Biochemist: The target is a response regulatory domain-containing protein from Micromonosporaceae.

Target sequence: MASRPRPLWYPAIAVTASSRIRQEVEQIEQQAGCDIDVTDSLPESRKSARRRPMIIIGTDLVGRVRKPLYCGGIVVVAALDPDDRRAIDHATRINAPHIVALPNGRQWLAAKLLQLMDSR

Starting binder: SEEEAREIAEDLAAFLRRVSKRPEEIRVSSGRVRDYYYIRAVIPGMDVILIFKDVNLGERAARELAREIEEIRRERAR

The two are predicted to dock like this:
């Protein structure tokens, strides 16, 4: 495998096709001072998952995940409607221990991301 | 059990209210979906659900969340 030294840490990745969740991710980037890659492709997200400090998956796509997402860091489900019990059910299927409700949970997610980026 | 999850949530709520300038804005709830328990903590700037099957893991996660909330509040109070 041809390689050169790569950064020890990749940015977090957000997996969503929702424009509202993308807007929230942009706010989180600004608040944390950290880049977050965005994709609407589950296969693309899986290719790099083990090198990511965080995967943020939107409730618009979480129901389509058939297998747990194996992240190098943590998996967080992002919900615009956290009272929807289907979001909790989907999070359990993929072993995601956190759901963050947006926009209200933005500060927690930004702080958590910065914490993970600083400790790597 | 569901009762243990509720006790963890009540302990978390009591802690958050003790350290908060606006304890009336803090809401913590718990429940169950299938074989999992959840705890939702709602305060300004934070709305996070913890999901766990093992009560010991749930208690550790709740303690970690409490620390994270306290850290965020200290930085904002600076």
């Amino acid at each position: 495998m041809a390689s050169r030294p790569r950064p020890l840490w990749y940015p977090a990745i957000a997996v969503t096709a929702s424009s509202r969740i993308r807007q929230e991710v942009e706010q989180i980037e600004q608040q944390a001072g950290c880049d977050i890659d965005v994709t609407d492709s589950l296969p693309e997200s899986r290719k790099s998952a083990r090198r990511r400090p965080m995967i943020i998956i939107g409730t618009d796509l979480v129901g389509r995940v058939r297998k747990p997402l194996y992240c190098g860091g943590i998996v967080v489900v992002a919900a615009l409607d956290p009272d929807d019990r289907r979001a909790i059910d989907h999070a359990t299927r993929i072993n995601a221990p956190h759901i963050v409700a947006l926009p209200n949970g933005r500060q927690w997610l930004a702080a958590k991301l910065l914490q993970l980026m600083d400790s790597r | 059990s569901e009762e243990e999850a509720r006790e963890i949530a009540e302990d978390l709520a009591a802690f958050l209210r003790r350290v908060s300038k606006r304890p009336e804005e803090i809401r913590v709830s718990s429940g169950r979906v299938r074989d999992y328990y959840y705890i939702r903590a709602v305060i300004p700037g934070m709305d996070v659900i913890l999901i766990f099957k093992d009560v010991n893991l749930g208690e550790r996660a709740a303690r970690e969340l409490a620390r994270e909330i306290e850290e965020i509040r200290r930085e904002r109070a600076r």

Structural biologist: Every structure and outcome here is a computed prediction, untested by experiment.

Biochemist: In the binder's second helix, neither Glu59 nor Ala61 keeps steady contact with the target. Is the Glu59→Arg/Ala61→Met variant predicted to bind worse?

Structural biologist: No, better, and it becomes the template. Met61 reaches the target's Pro97, while Arg59 makes no lasting contact. The added nonpolar packing may explain the gain, but neither replacement is tried alone.

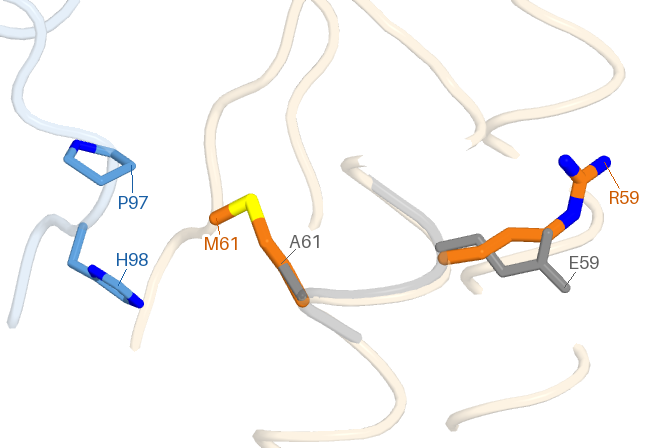
Glu59→Arg/Ala61→Met with the target's Pro97 and His98, showing old side chains in gray, new ones in orange and target residues in blue. In every panel, a dashed line is a polar contact in that particular model; the text counts only contacts that most of the models share.

Biochemist: The binder's loop residue Gly45 lightly brushes the target from Asn104 to Trp108. Does Gly45→Ala reduce predicted affinity?

Structural biologist: Yes, it seems to decrease. Ala45 only grazes Asn104. Even a methyl group may keep this loop from settling against the target.

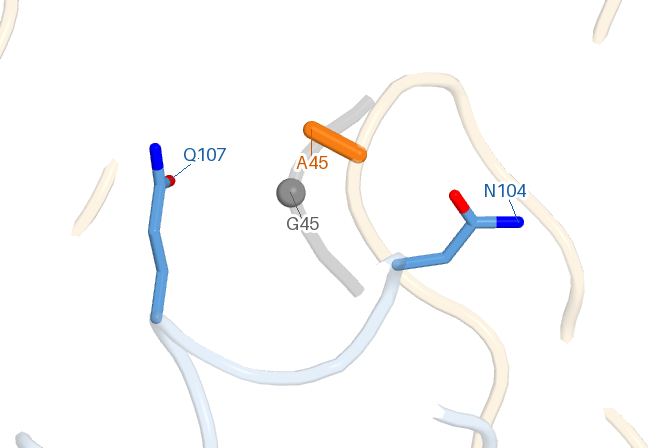
Gly45→Ala with the target's Asn104 and Gln107.

Biochemist: Ile51, in the binder's third strand, rests against the target's Ile88, Pro97 and Ile99. Is Gly45→Thr/Ile51→Tyr a weaker or stronger partner?

Structural biologist: Much weaker, the prediction suggests. Tyr51 keeps those contacts and a backbone hydrogen bond to Pro97, adding the target's Ala91 and Thr92, while Thr45 only skims the surface. Losing glycine could be responsible, so tyrosine's effect is unclear.

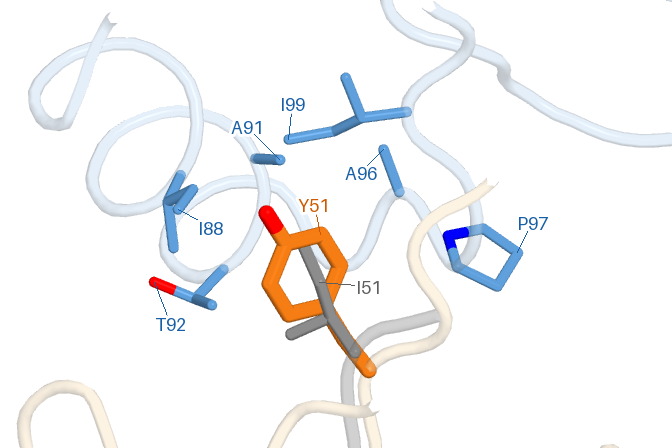
Ile51→Tyr with the target's Ile88, Ala91, Thr92, Pro97 and Ile99.

Biochemist: The binder's third-strand Met46 lies against the target's Trp108 and bonds backbone to backbone with Asn104. Its helical Arg76 hydrogen-bonds to the target's Gln107. Is Met46→Phe/Arg76→Ala expected to bind worse?

Structural biologist: No, better, so both replacements enter the template. Phe46 retains methionine's contacts and adds Gln107, which Ala76 hardly reaches. The ring may cover this patch better, though either replacement could be responsible.

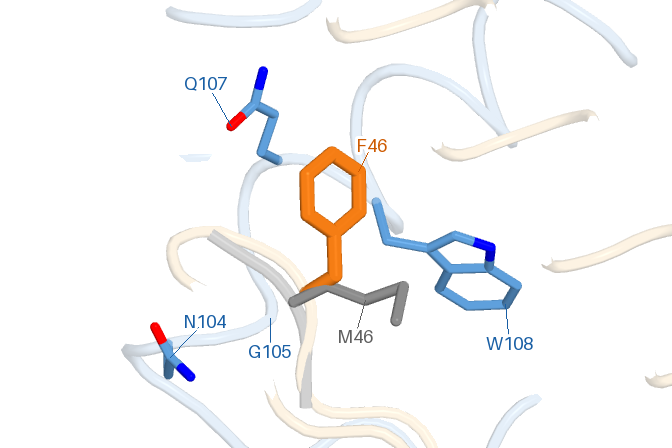
Met46→Phe with the target's Asn104, Gln107 and Trp108.

Biochemist: The binder's second-strand Tyr38 touches the target's Ile88, and its third-strand Asp47 touches Ala101 and Asn104. Does Tyr38→Val/Asp47→Thr reduce computed affinity?

Structural biologist: Yes, it seems to fall. Val38 still meets Ile88, and Thr47 keeps the backbone bond to Ala101 but trades Asn104 for Pro82. Despite new contacts elsewhere, the binder's Arg40 loses Pro82 and its Ile51 loses Ile88, so the sheet may sit less snugly.

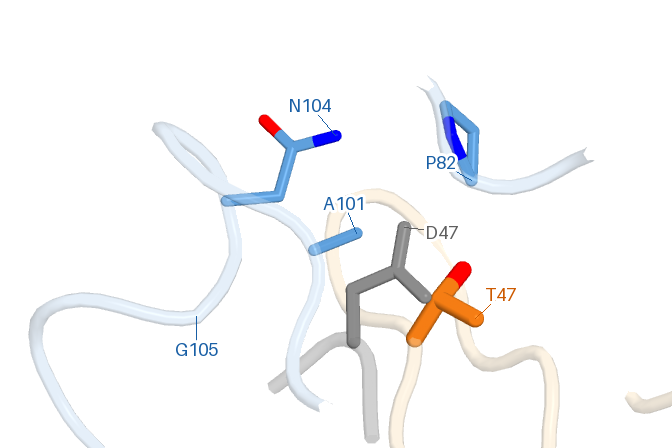
Asp47→Thr with the target's Pro82, Ala101 and Asn104.

Biochemist: The binder's Phe46 covers the target's Gln107 and Trp108, while its third-strand Ile49 pairs with and leans on the target's Ile99. Is Phe46→Leu/Ile49→Met a weaker or stronger partner?

Structural biologist: Weaker, it appears from the prediction. Met49 additionally reaches the target's Ile88, but Leu46 gives up Gln107, and the binder's Gly45 loses a backbone bond that it makes to Gln107 in the template. Both new residues favor strands less than their predecessors, which may matter.

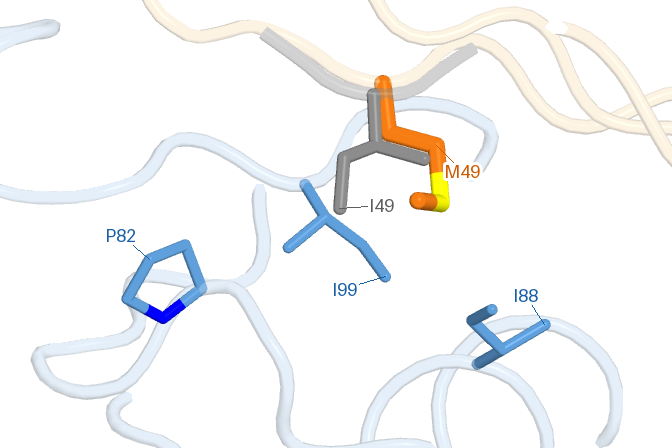
Ile49→Met with the target's Pro82, Ile88 and Ile99.

Biochemist: The binder's second-strand Arg40 touches the target's Pro82 and forms a salt bridge with Asp83. Its third-strand Leu50 grazes Pro97 and His98. Is Arg40→Tyr/Leu50→Met predicted to bind worse?

Structural biologist: No, about equally, and the template stays. Tyr40 keeps Pro82 without the salt bridge, and Met50 remains peripheral. That charge pair looks dispensable, at least in this combination.

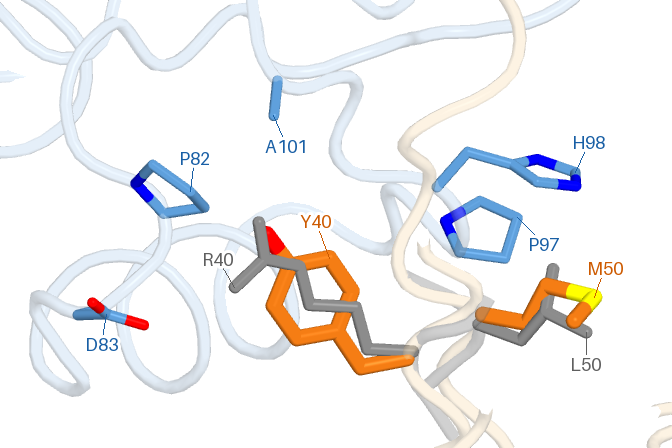
Arg40→Tyr/Leu50→Met with the target's Pro82, Asp83, Pro97 and His98.

Biochemist: The template's Gly45 now makes backbone hydrogen bonds to the target's Asn104, Gln107 and Trp108. Does Gly45→Val reduce modelled affinity?

Structural biologist: Yes, it seems to drop sharply. Those bonds vanish, and the binder's Ile51 and Ile72 lose the target's Ile88 and Ala111, respectively. A branched side chain probably prevents the close approach to the start of the target's helix.

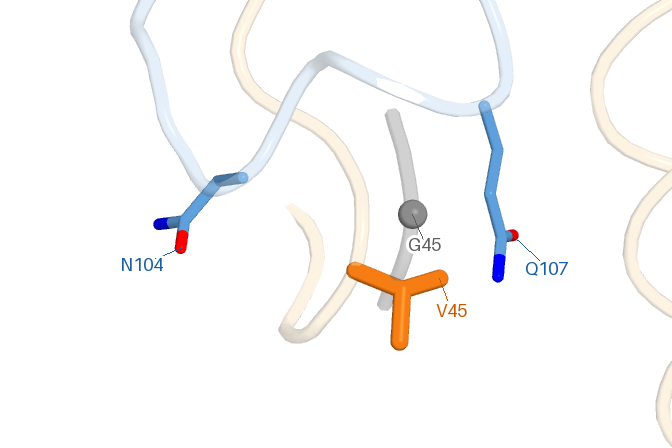
Gly45→Val with the target's Asn104 and Gln107.

Biochemist: The binder's second-strand Tyr36 rests on the target's Thr92. With Gly45 and its backbone bonds also in play, is Tyr36→His/Gly45→Ser a weaker or stronger partner?

Structural biologist: Far weaker, as modelled. His36 still meets Thr92, but Ser45 loses the bonds and merely brushes Asn104. Histidine may contribute, yet every variant lacking this glycine fares worse, suggesting there is no room for a side chain.

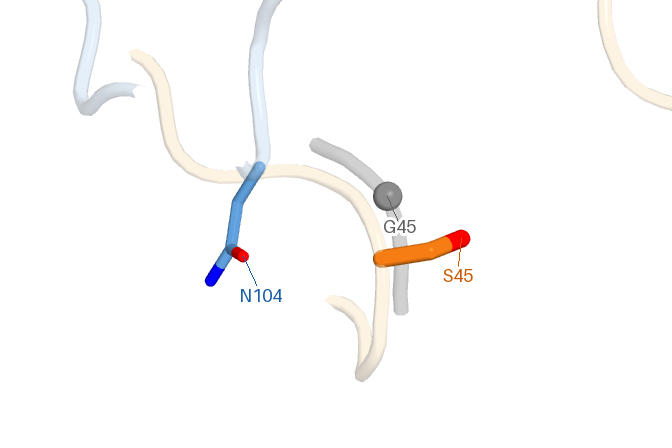
Gly45→Ser with the target's Asn104, the old binder superimposed on the new pose.

Biochemist: Arg67, in the binder's second helix, has no consistent target contact. Is Arg67→Gln expected to bind worse?

Structural biologist: No, about equally, so the template is unchanged. Gln67 also stays clear, which presumably explains why the lost charge matters little.

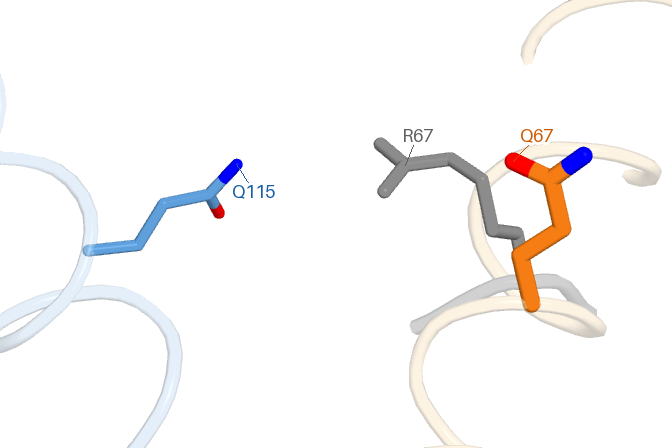
Arg67→Gln with the target's Gln115.

Biochemist: The binder's Ile51 nestles among the target's Ile88, Pro97 and Ile99, and its Met61 also touches Pro97. Does Ile51→Ala/Met61→Thr reduce predicted affinity?

Structural biologist: Yes, it seems to fall steeply. Ala51 keeps only the backbone bond to Pro97, and Thr61 just grazes the target's His98. Shortening both side chains probably leaves this hydrophobic patch poorly covered, though their shares cannot be separated.

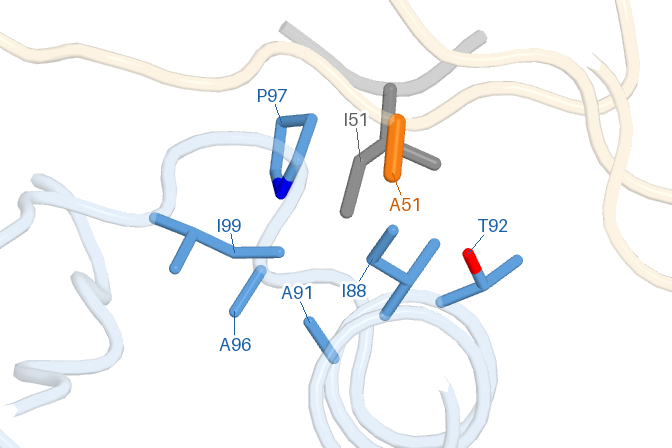
Ile51→Ala with the target's Ile88, Pro97 and Ile99.

Biochemist: Return to the binder's Ile49, paired with the target's Ile99. Is Ile49→Met alone a weaker or stronger partner?

Structural biologist: Weaker, by the prediction. Met49 again adds the target's Ile88, but the binder's Met61 loses Pro97. Branched isoleucine may brace the strand better. This replacement could also account for the earlier decline alongside Leu46.

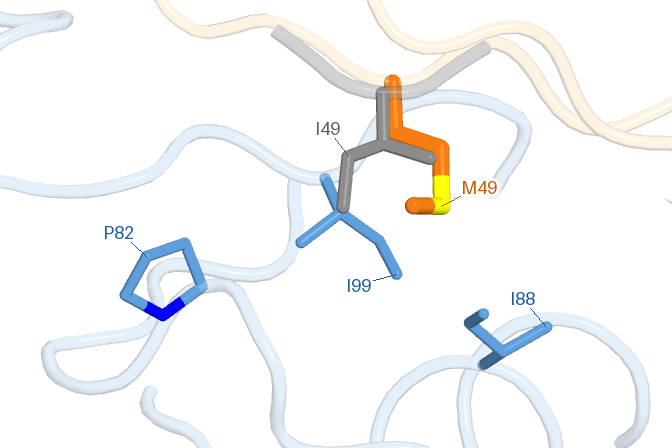
Ile49→Met with the target's Pro82, Ile88 and Ile99.

Biochemist: The binder's first-strand Val33 touches the target's Ile88. Its helical Glu68 hydrogen-bonds to Trp108 and forms a salt bridge with Lys112. Is Val33→Lys/Glu68→Phe predicted to bind worse?

Structural biologist: No, about equally, and neither replacement is kept. Lys33 bridges to the target's Asp89 and bonds to Arg85's backbone, while Phe68 lies against Trp108, Ala111 and Lys112. Gains and losses may cancel, as the binder's Leu65 also leaves Trp108.

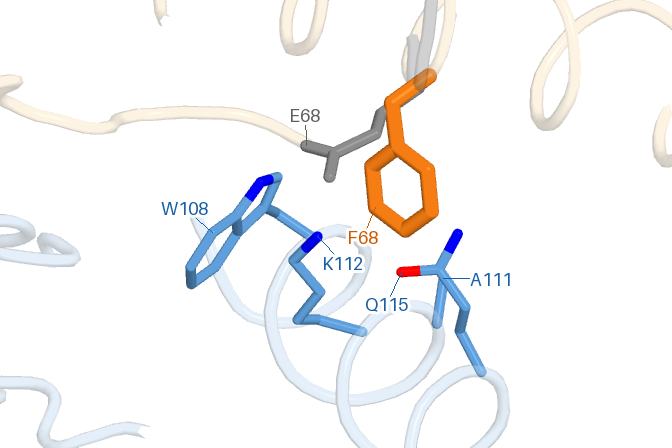
Glu68→Phe with the target's Trp108, Ala111 and Lys112.

Biochemist: The binder's loop residue Arg34 forms a salt bridge with the target's Asp89, and its Tyr38 touches Ile88. Does Arg34→Phe/Tyr38→Met reduce computed affinity?

Structural biologist: Yes, apparently by a lot. Phe34 meets Asp89 without balancing its charge, Met38 scarcely reaches Ile88, and the binder's Ile51 shifts its packing from Pro97 to Thr92. Either replacement could loosen the grip on this target helix.

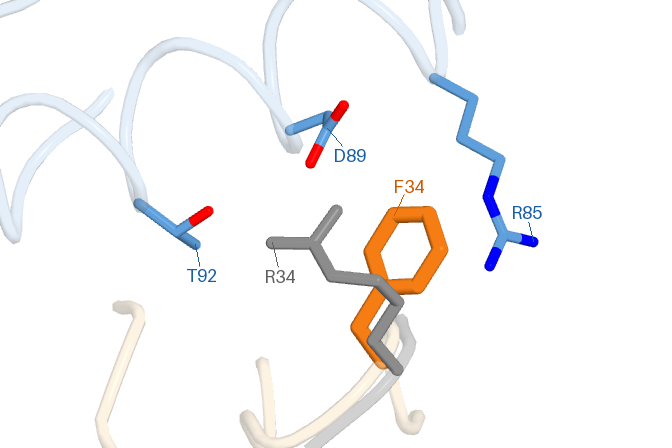
Arg34→Phe with the target's Arg85, Asp89 and Thr92.

Biochemist: The binder's Phe46 sits against the target's Gln107 and Trp108, with a backbone bond to Asn104. Is Phe46→Ile a weaker or stronger partner?

Structural biologist: Stronger, the prediction indicates, and it becomes the template. Ile46 gives up Gln107, keeps Trp108 and adds backbone hydrogen bonding to Asn104. An aromatic ring is evidently unnecessary, and a compact, strand-favoring residue may position the backbone better.

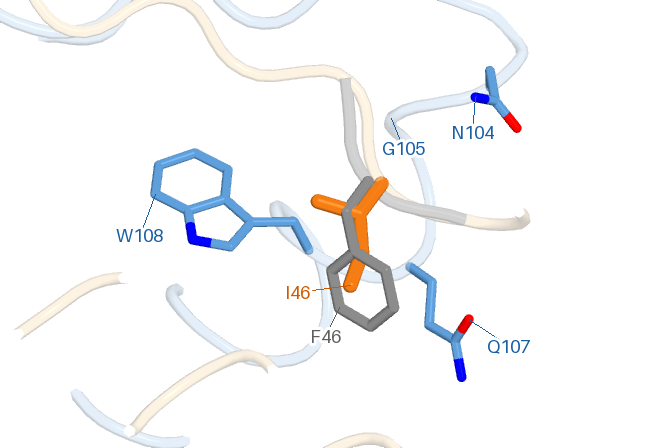
Phe46→Ile with the target's Asn104, Gln107 and Trp108.

Biochemist: The binder's third-strand Val48 also touches the target's Trp108. Is Val48→Ile expected to bind worse?

Structural biologist: No, about equally, so valine stays. Ile48 additionally reaches the target's His98 and Val100, and the binder's Met61 gains His98. The contacts do not explain why no benefit follows.

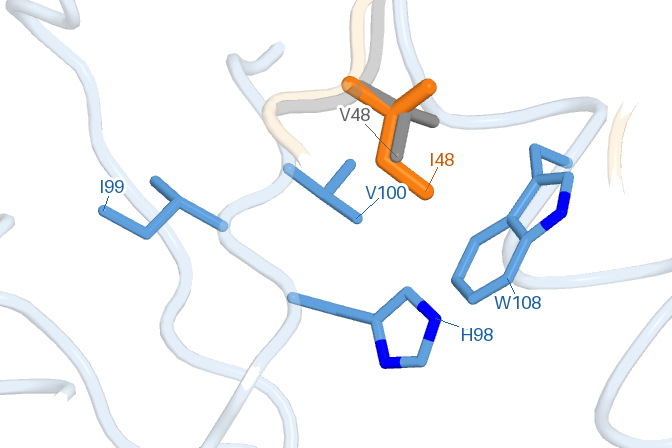
Val48→Ile with the target's His98, Val100 and Trp108.

Biochemist: Which design is best overall?

Structural biologist: The template carrying Met46→Ile/Glu59→Arg/Ala61→Met/Arg76→Ala. It is predicted to bind far better than the starting design, with a confidently modelled interface.

Final binder: SEEEAREIAEDLAAFLRRVSKRPEEIRVSSGRVRDYYYIRAVIPGIDVILIFKDVNLGRRMARELAREIEEIRREAAR

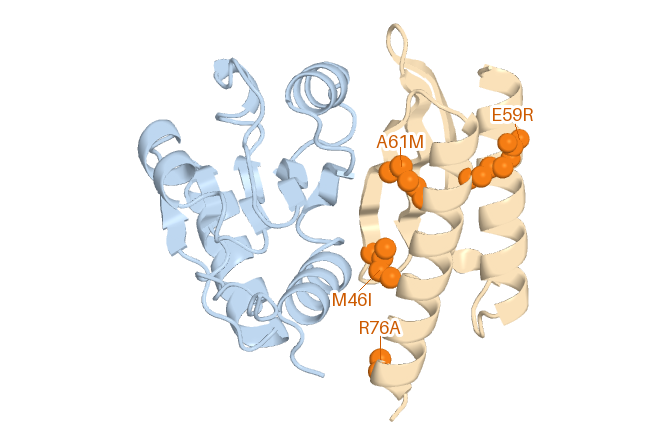
The final complex, with the target pale blue, the binder pale orange and side chains that differ from the start as orange spheres.

Biochemist: What does this target want from a binder?

Structural biologist: The predictions favor a strand whose residues 46, 47, 49 and 51 pair through their backbones with the target's Asn104, Ala101, Ile99 and Pro97. Just before it, they favor Gly45, whose backbone bonds to the target's Asn104, Gln107 and Trp108.

Branched hydrophobic side chains suit that strand: Ile46 and Val48 against the target's Trp108, Ile49 on Ile99, and Ile51 among Ile88, Pro97 and Ile99. The binder's Met61 adds cover over Pro97. Its Arg34, opposite the target's Asp89, and Tyr38, on Ile88, look worth keeping, although the evidence for these positions and for Ile51 comes from paired replacements. Binder positions 33, 40, 50, 67 and 68 appear more tolerant.

The predictions argue against a side chain at 45, methionine at 49, and shrinking 51 and 61 together. Extra contacts help little if the strand's close fit is lost.